Designing an antibody Fv against a DUF3606 domain-containing protein

The target, a DUF3606 domain-containing protein: MKDPIVRRVPADLSRIEISEQWQITFWMLTLHTTQDRLVRAVREAGPETESVRSWLDANPPARPPRD

The starting Fv, numbered sequentially along each chain: VH: EVKLVESGGGLVKPGGSLKLSCAASGFTLDDKSMSWVRQTADKRLEWVASIFTDGYIKYSGSVKGRFTISRDIARNILYLQMSSLRSEDTAMYYCARQGDLPEGLDYWGQGTLVTVSA VL: DVVVTQTPLSLPVSLGDQASISCRSSQSLRYSSSGDFLEWYLQKPGQSPKLLIYKASNRFSGVPDRFSGSGSGTDFTLKISRVEAEDLGVYYCFQEYRGRRTFGGGTKLEIK

All structures and binding outcomes here are computer predictions, not measurements.

Is the VH Y56D + VL S33R + VL Y97L variant predicted to hold the target more tightly than the starting design, our first baseline?

Result: Seemingly not; its grip loosens, and no reliable pose emerges. VH Tyr56 in CDR-H2 had rested against target Glu44, Trp55 and Asn59, while the other two positions contributed little contact. An aspartate might repel target Glu44, though no replacement can be singled out.

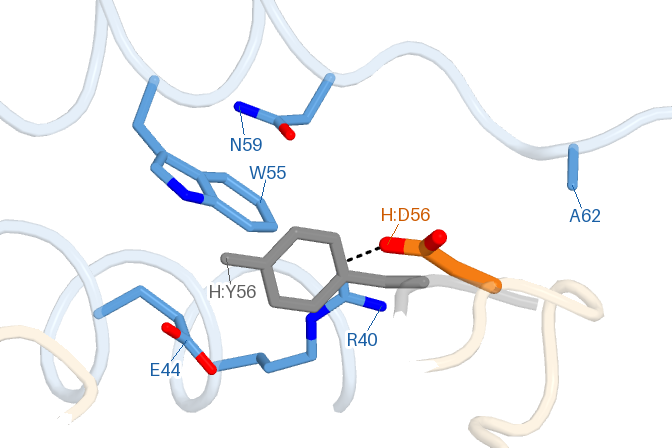
VH Y56D near target Glu44, Trp55 and Asn59, with the old side chain gray, the new one orange and target residues blue. The close-ups each come from a single predicted structure, whose polar contacts are dashed; the discussion ignores those that don't recur across predictions.

If we swap in VL Y31S + S34Y + R98F, does the modelled hold change?

Result: Yes, it weakens greatly, leaving no dependable pose. VL Tyr31 in CDR-L1 had covered target Val42 and Pro47, and VL Arg98 in CDR-L3 had paired with target Glu48. Losing both the ring and the charge is a plausible cause.

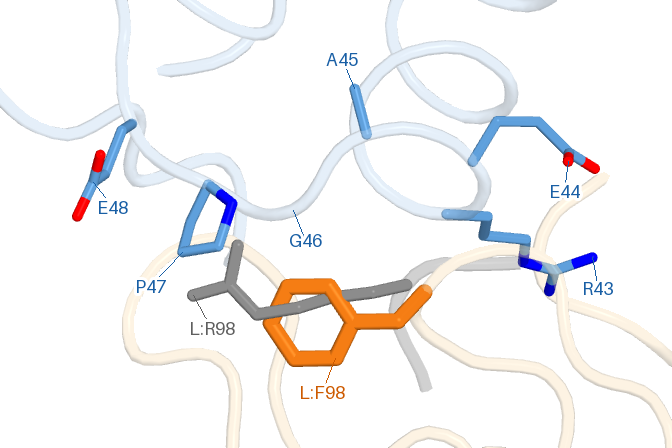
VL R98F beside the target stretch from Arg43 to Glu48.

We need a binder at least as good as the baseline. Is VH L101Y predicted to clear that bar?

Result: Yes, and it surpasses it. The leucine in CDR-H3 reached only target Val39. Tyrosine also meets target Ile18 and Ile24 and hydrogen-bonds to the Ile18 backbone, so a long ring with a polar tip appears to suit this hydrophobic patch. This variant becomes the baseline.

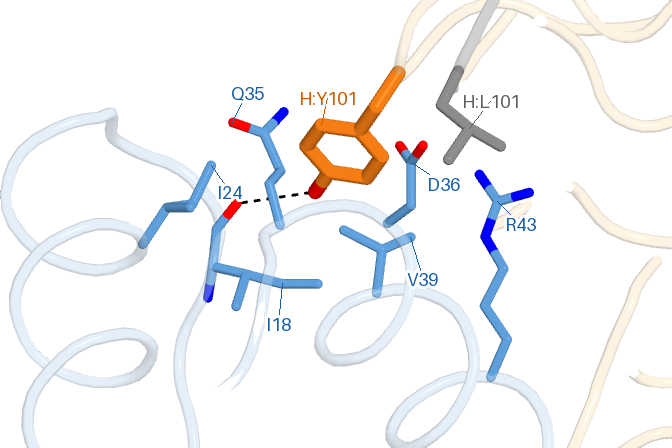
VH L101Y among target Ile18, Ile24 and Val39.

Which way does predicted affinity move with VL Y31H + R98L + R101M?

Result: Downward. VL His31 keeps contact with target Pro47 but not Val42. The uncharged replacements in CDR-L3 give up the salt bridges from VL Arg98 to target Glu48 and from VL Arg101 to target Glu44. Any of these losses could contribute.

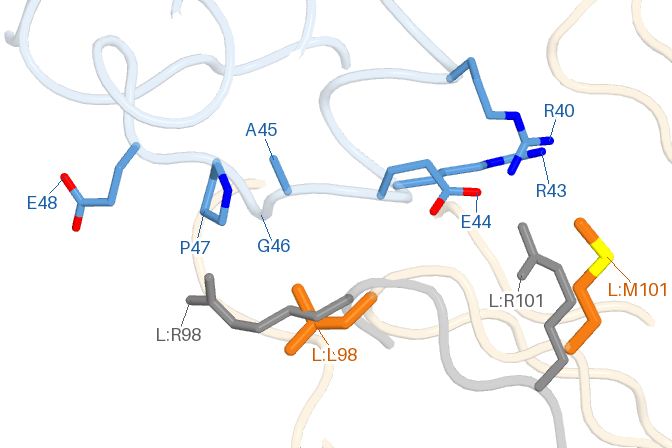
VL R98L + R101M near target Arg40, Glu44 and Glu48.

Does VH G55V make the modelled binder stickier?

Result: No, far less sticky, with no trustworthy pose. VH Gly55 only grazed target Ala62, so lost contacts explain little. A branched valine may crowd the target or strain CDR-H2.

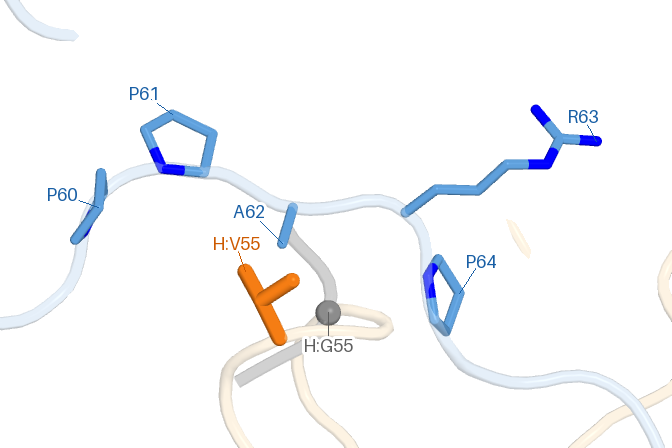
VH G55V laid onto the earlier design's pose, near target Pro61, Ala62 and Arg63.

What does VH T53W do to computed affinity?

Result: Affinity drops sharply, and the binder cannot be placed with confidence. VH Thr53 in CDR-H2 had hydrogen-bonded to target Asp36. Tryptophan removes that hydroxyl and is probably too bulky for the site.

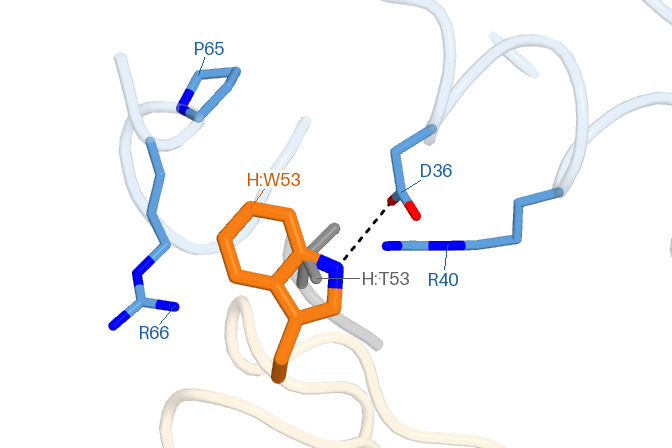
VH T53W near target Asp36 and Arg40.

Is VH Y56W + VH P102Y + VL K55Q expected to hold the target more tightly?

Result: Seemingly not; its grip stays similar, and the baseline stands. VH Trp56 keeps most of the tyrosine's neighbours, and VL Gln55 makes no lasting contact. VH Tyr102 reaches target Val39 and Arg43, but VH Tyr101 trades target Ile18 and Val39 for Gln35 and Asp36. Gains and losses may cancel.

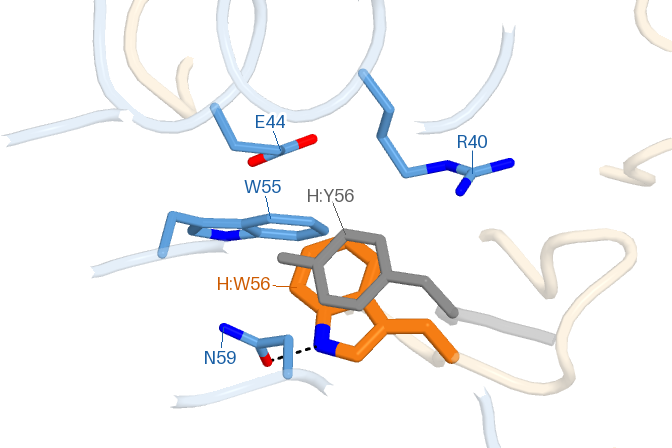
VH Y56W beside target Glu44, Trp55 and Asn59.

With VL Y31S alone, does the modelled binder hold on any differently?

Result: Yes, it loses some hold. The tyrosine lay against target Val42, Gly46 and Pro47 and hydrogen-bonded to the Arg43 backbone. Serine keeps only Pro47 and adds a backbone bond to target Arg15, apparently a poor substitute for the ring.

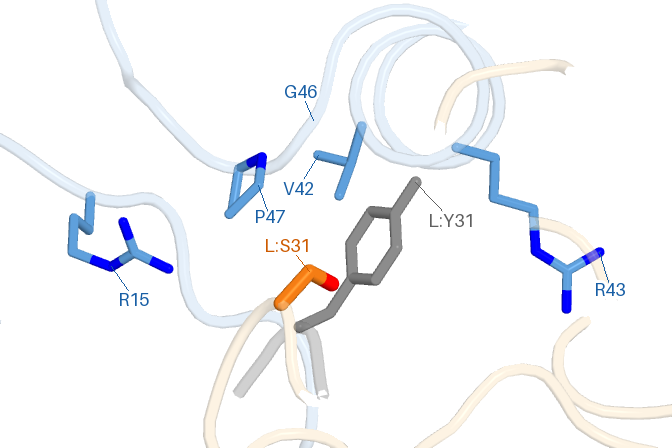
VL Y31S near target Arg15, Val42 and Pro47.

Is VL S34H predicted to be at least as good as the baseline?

Result: No, it falls short. The CDR-L1 serine touched target Ser19, whereas histidine meets target Glu17, Ile18 and Val42 and hydrogen-bonds to the Ile16 backbone. These added contacts do not explain the decline.

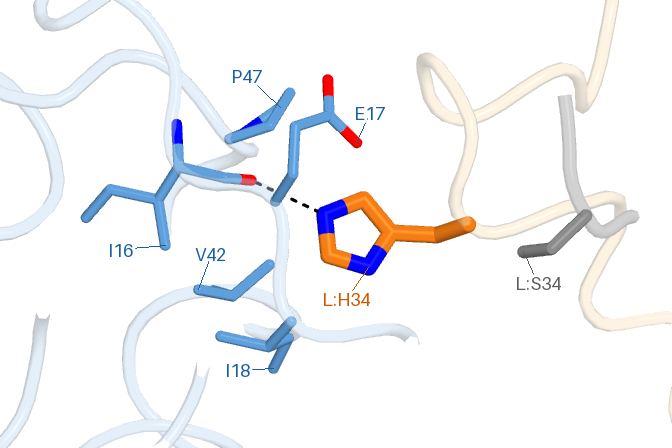
VL S34H near target Ile16, Glu17, Ile18 and Val42, with the old binder laid onto the new pose.

In which direction does VL Y31A + S33T + Y97R move computed affinity?

Result: Steeply downward. VL Ala31 retains none of the tyrosine's contacts, VL Thr33 has no stable partner, and VL Arg97 only skims target Arg43 and Pro47. The missing ring probably contributes, as might placing one arginine near another.

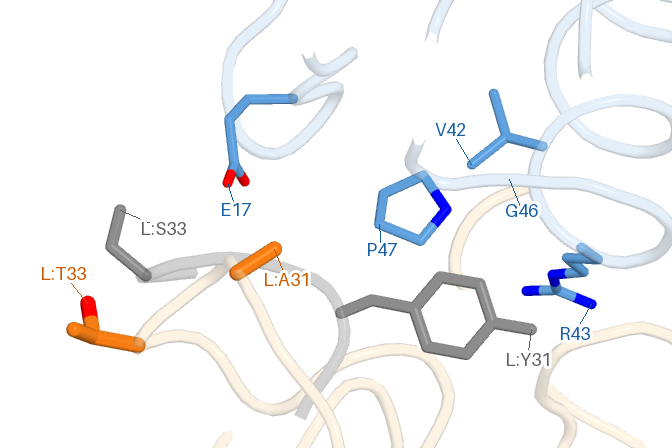
VL Y31A + S33T near target Glu17, Val42 and Pro47.

Is VH P102A expected to make the binder stickier?

Result: No, much less sticky. Both residues make only glancing contact with target Arg43, and the small shifts elsewhere offer no clear explanation. Perhaps CDR-H3 needs either proline's rigidity or bulk like that of the tyrosine tolerated earlier.

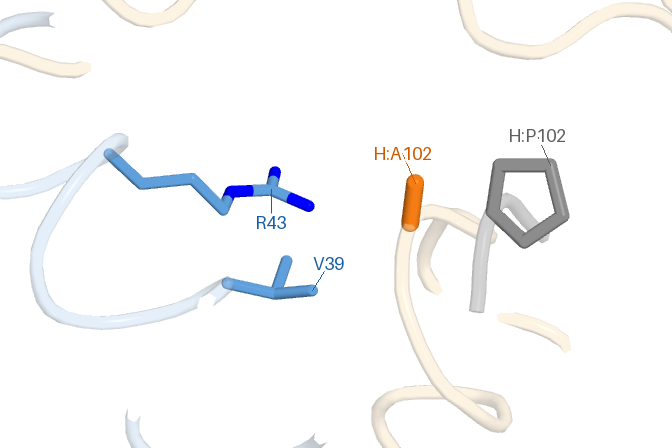
VH P102A near target Val39 and Arg43.

How does VH D54S affect predicted affinity?

Result: Affinity decreases greatly, and no credible pose remains. VH Asp54 had formed a salt bridge with target Arg37 and a backbone hydrogen bond with target Ala62. Serine cannot supply the charge, which likely anchors CDR-H2.

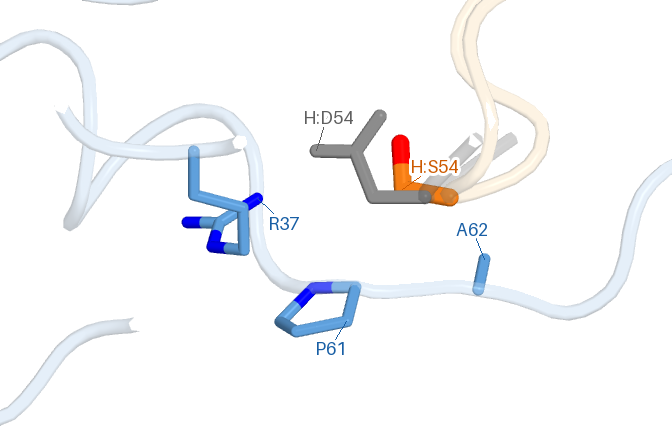
VH D54S laid onto the earlier design's pose, near target Arg37, Pro61 and Ala62.

Does VH E103W + VL S32R + VL K55L tighten the modelled grip?

Result: Seemingly not; the grip loosens. None of the new side chains settles against the target. VL Ser33 takes over the hydrogen bond that VL Ser32 made to target Glu17, but VH Asp54 loses its backbone bond to target Ala62. The responsible replacement is unclear.

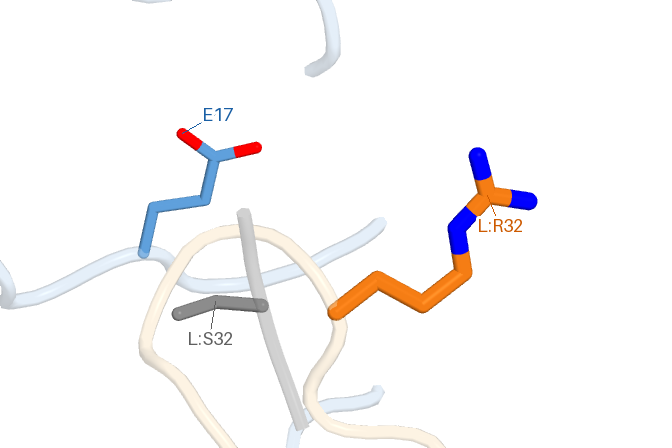
VL S32R near target Glu17.

If we swap in VH Y56G, does the predicted hold change?

Result: Yes, the binder holds on better, and this variant becomes the baseline. Glycine gives up the ring's contacts with target Glu44, Trp55 and Asn59 and only brushes target Arg40 and Ala62, while VH Asp54 gains contact with target Pro61. The contacts hardly explain the gain, though a smaller, more flexible residue may let CDR-H2 seat more comfortably.

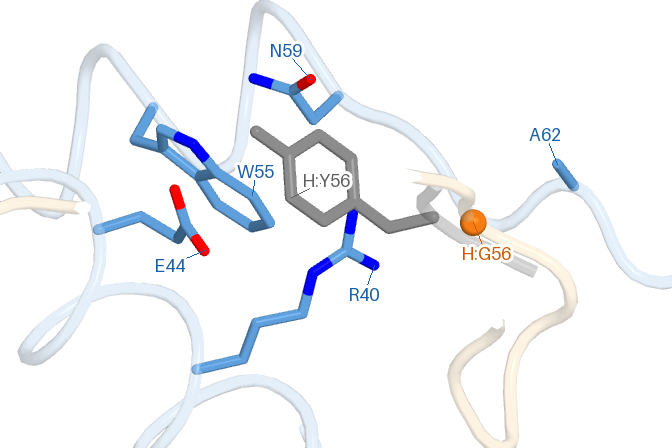
VH Y56G near target Arg40, Glu44, Trp55 and Ala62.

Taking this baseline as the bar, is VL E96Y predicted to clear it?

Result: No, it falls far short. The tyrosine in CDR-L3 still leans on target Arg43 and removes a like-charge encounter with target Glu44, but the salt bridge to Arg43 is gone. VH Tyr101 also loses its bond to target Ile18 and its contact with Ile24. Losing that salt bridge with nothing to replace it may be the cost.

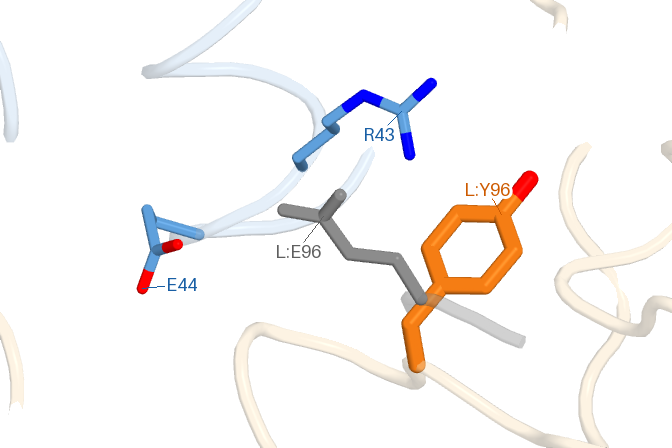
VL E96Y beside target Arg43 and Glu44.

Where does modelled affinity go with VH G55D + VL Y31P + VL Y97M?

Result: Downward. VH Asp55 reaches target Arg63 and VL Met97 stays marginal, while VL Pro31 abandons the tyrosine's contacts around target Val42 and Pro47. This fits the earlier losses at VL position 31, although the replacements cannot be separated.

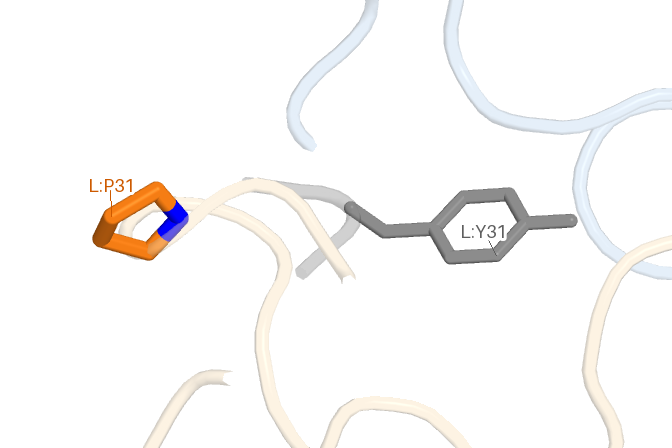
VL Y31P, with the old binder laid onto the new pose and no target residue close enough to draw.

Does VH F52Y + VH E103T + VL E96Y make the binder stickier in the prediction?

Result: Yes, stickier, and it becomes the baseline. VH Tyr52 rests on target Arg40 as the phenylalanine did, and VH Thr103 stays at the fringe of target Arg43. This time VL Tyr96 lies against and hydrogen-bonds to both target Arg43 and Glu44, and VL Glu39 supplies a salt bridge to Arg43. That substitute charge partner may explain why a replacement that hurt alone works in company. The two VH replacements cannot be credited separately.

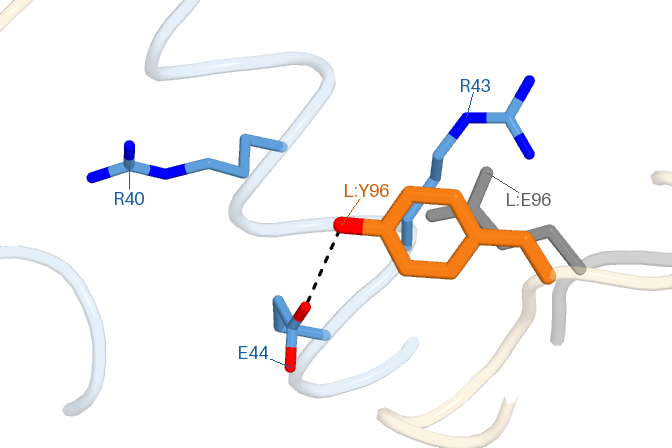
VL E96Y among target Arg40, Arg43 and Glu44.

What is the effect of VL R98I on computed affinity?

Result: Affinity decreases greatly. Isoleucine keeps the backbone hydrogen bond to target Arg43 but loses the salt bridge to target Glu48 and the contact with Gly46. VL Gly99 also loses its backbone bond to target Glu44. A long, positive side chain seems to suit this acidic edge.

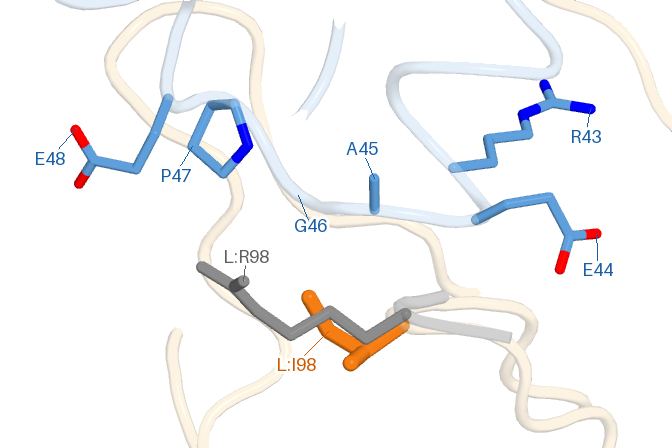
VL R98I near target Arg43, Gly46 and Glu48.

The best design overall carries VH F52Y + Y56G + L101Y + E103T and VL E96Y. It has a confidently modelled interface and is predicted to bind far better than the starting design.

Its sequence is: VH: EVKLVESGGGLVKPGGSLKLSCAASGFTLDDKSMSWVRQTADKRLEWVASIYTDGGIKYSGSVKGRFTISRDIARNILYLQMSSLRSEDTAMYYCARQGDYPTGLDYWGQGTLVTVSA VL: DVVVTQTPLSLPVSLGDQASISCRSSQSLRYSSSGDFLEWYLQKPGQSPKLLIYKASNRFSGVPDRFSGSGSGTDFTLKISRVEAEDLGVYYCFQYYRGRRTFGGGTKLEIK

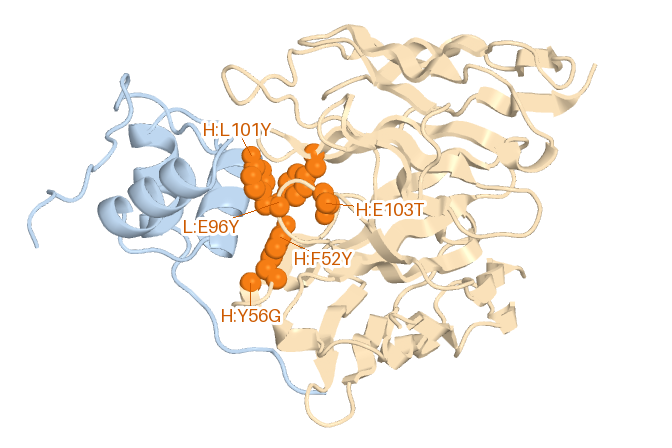
The whole final complex, with the target pale blue, the binder pale orange and the side chains that differ from the start as orange spheres.

The predictions favor a binder that complements the charges along the target helix running from Gln35 to Ala45 and in the loop beyond. VH Asp54 pairs with target Arg37 and Arg40, and VH Thr53 offers a hydroxyl to target Asp36. VH Lys58 and VL Arg101 meet target Glu44, and VL Arg98 meets target Glu48. Target Arg43 appears to want an acidic partner, either VL Glu96 or, alongside VL Tyr96, VL Glu39.

They also favor tyrosines on the hydrophobic surface: VH Tyr101 over target Ile18, Ile24 and Val39, and VL Tyr31 against target Val42. Glycine is preferred at VH positions 55 and 56, proline is a safe choice at VH position 102, and the small CDR-L1 serines supply hydrogen bonds to target Glu17 and Ser19.

The changes to avoid, by these predictions, are removing the charge at VH position 54 or VL position 98, shrinking VL Tyr31, and introducing VH Trp53, VH Val55, VH Ala102 or VL His34. VL Tyr96 is favored only together with the accompanying VH replacements.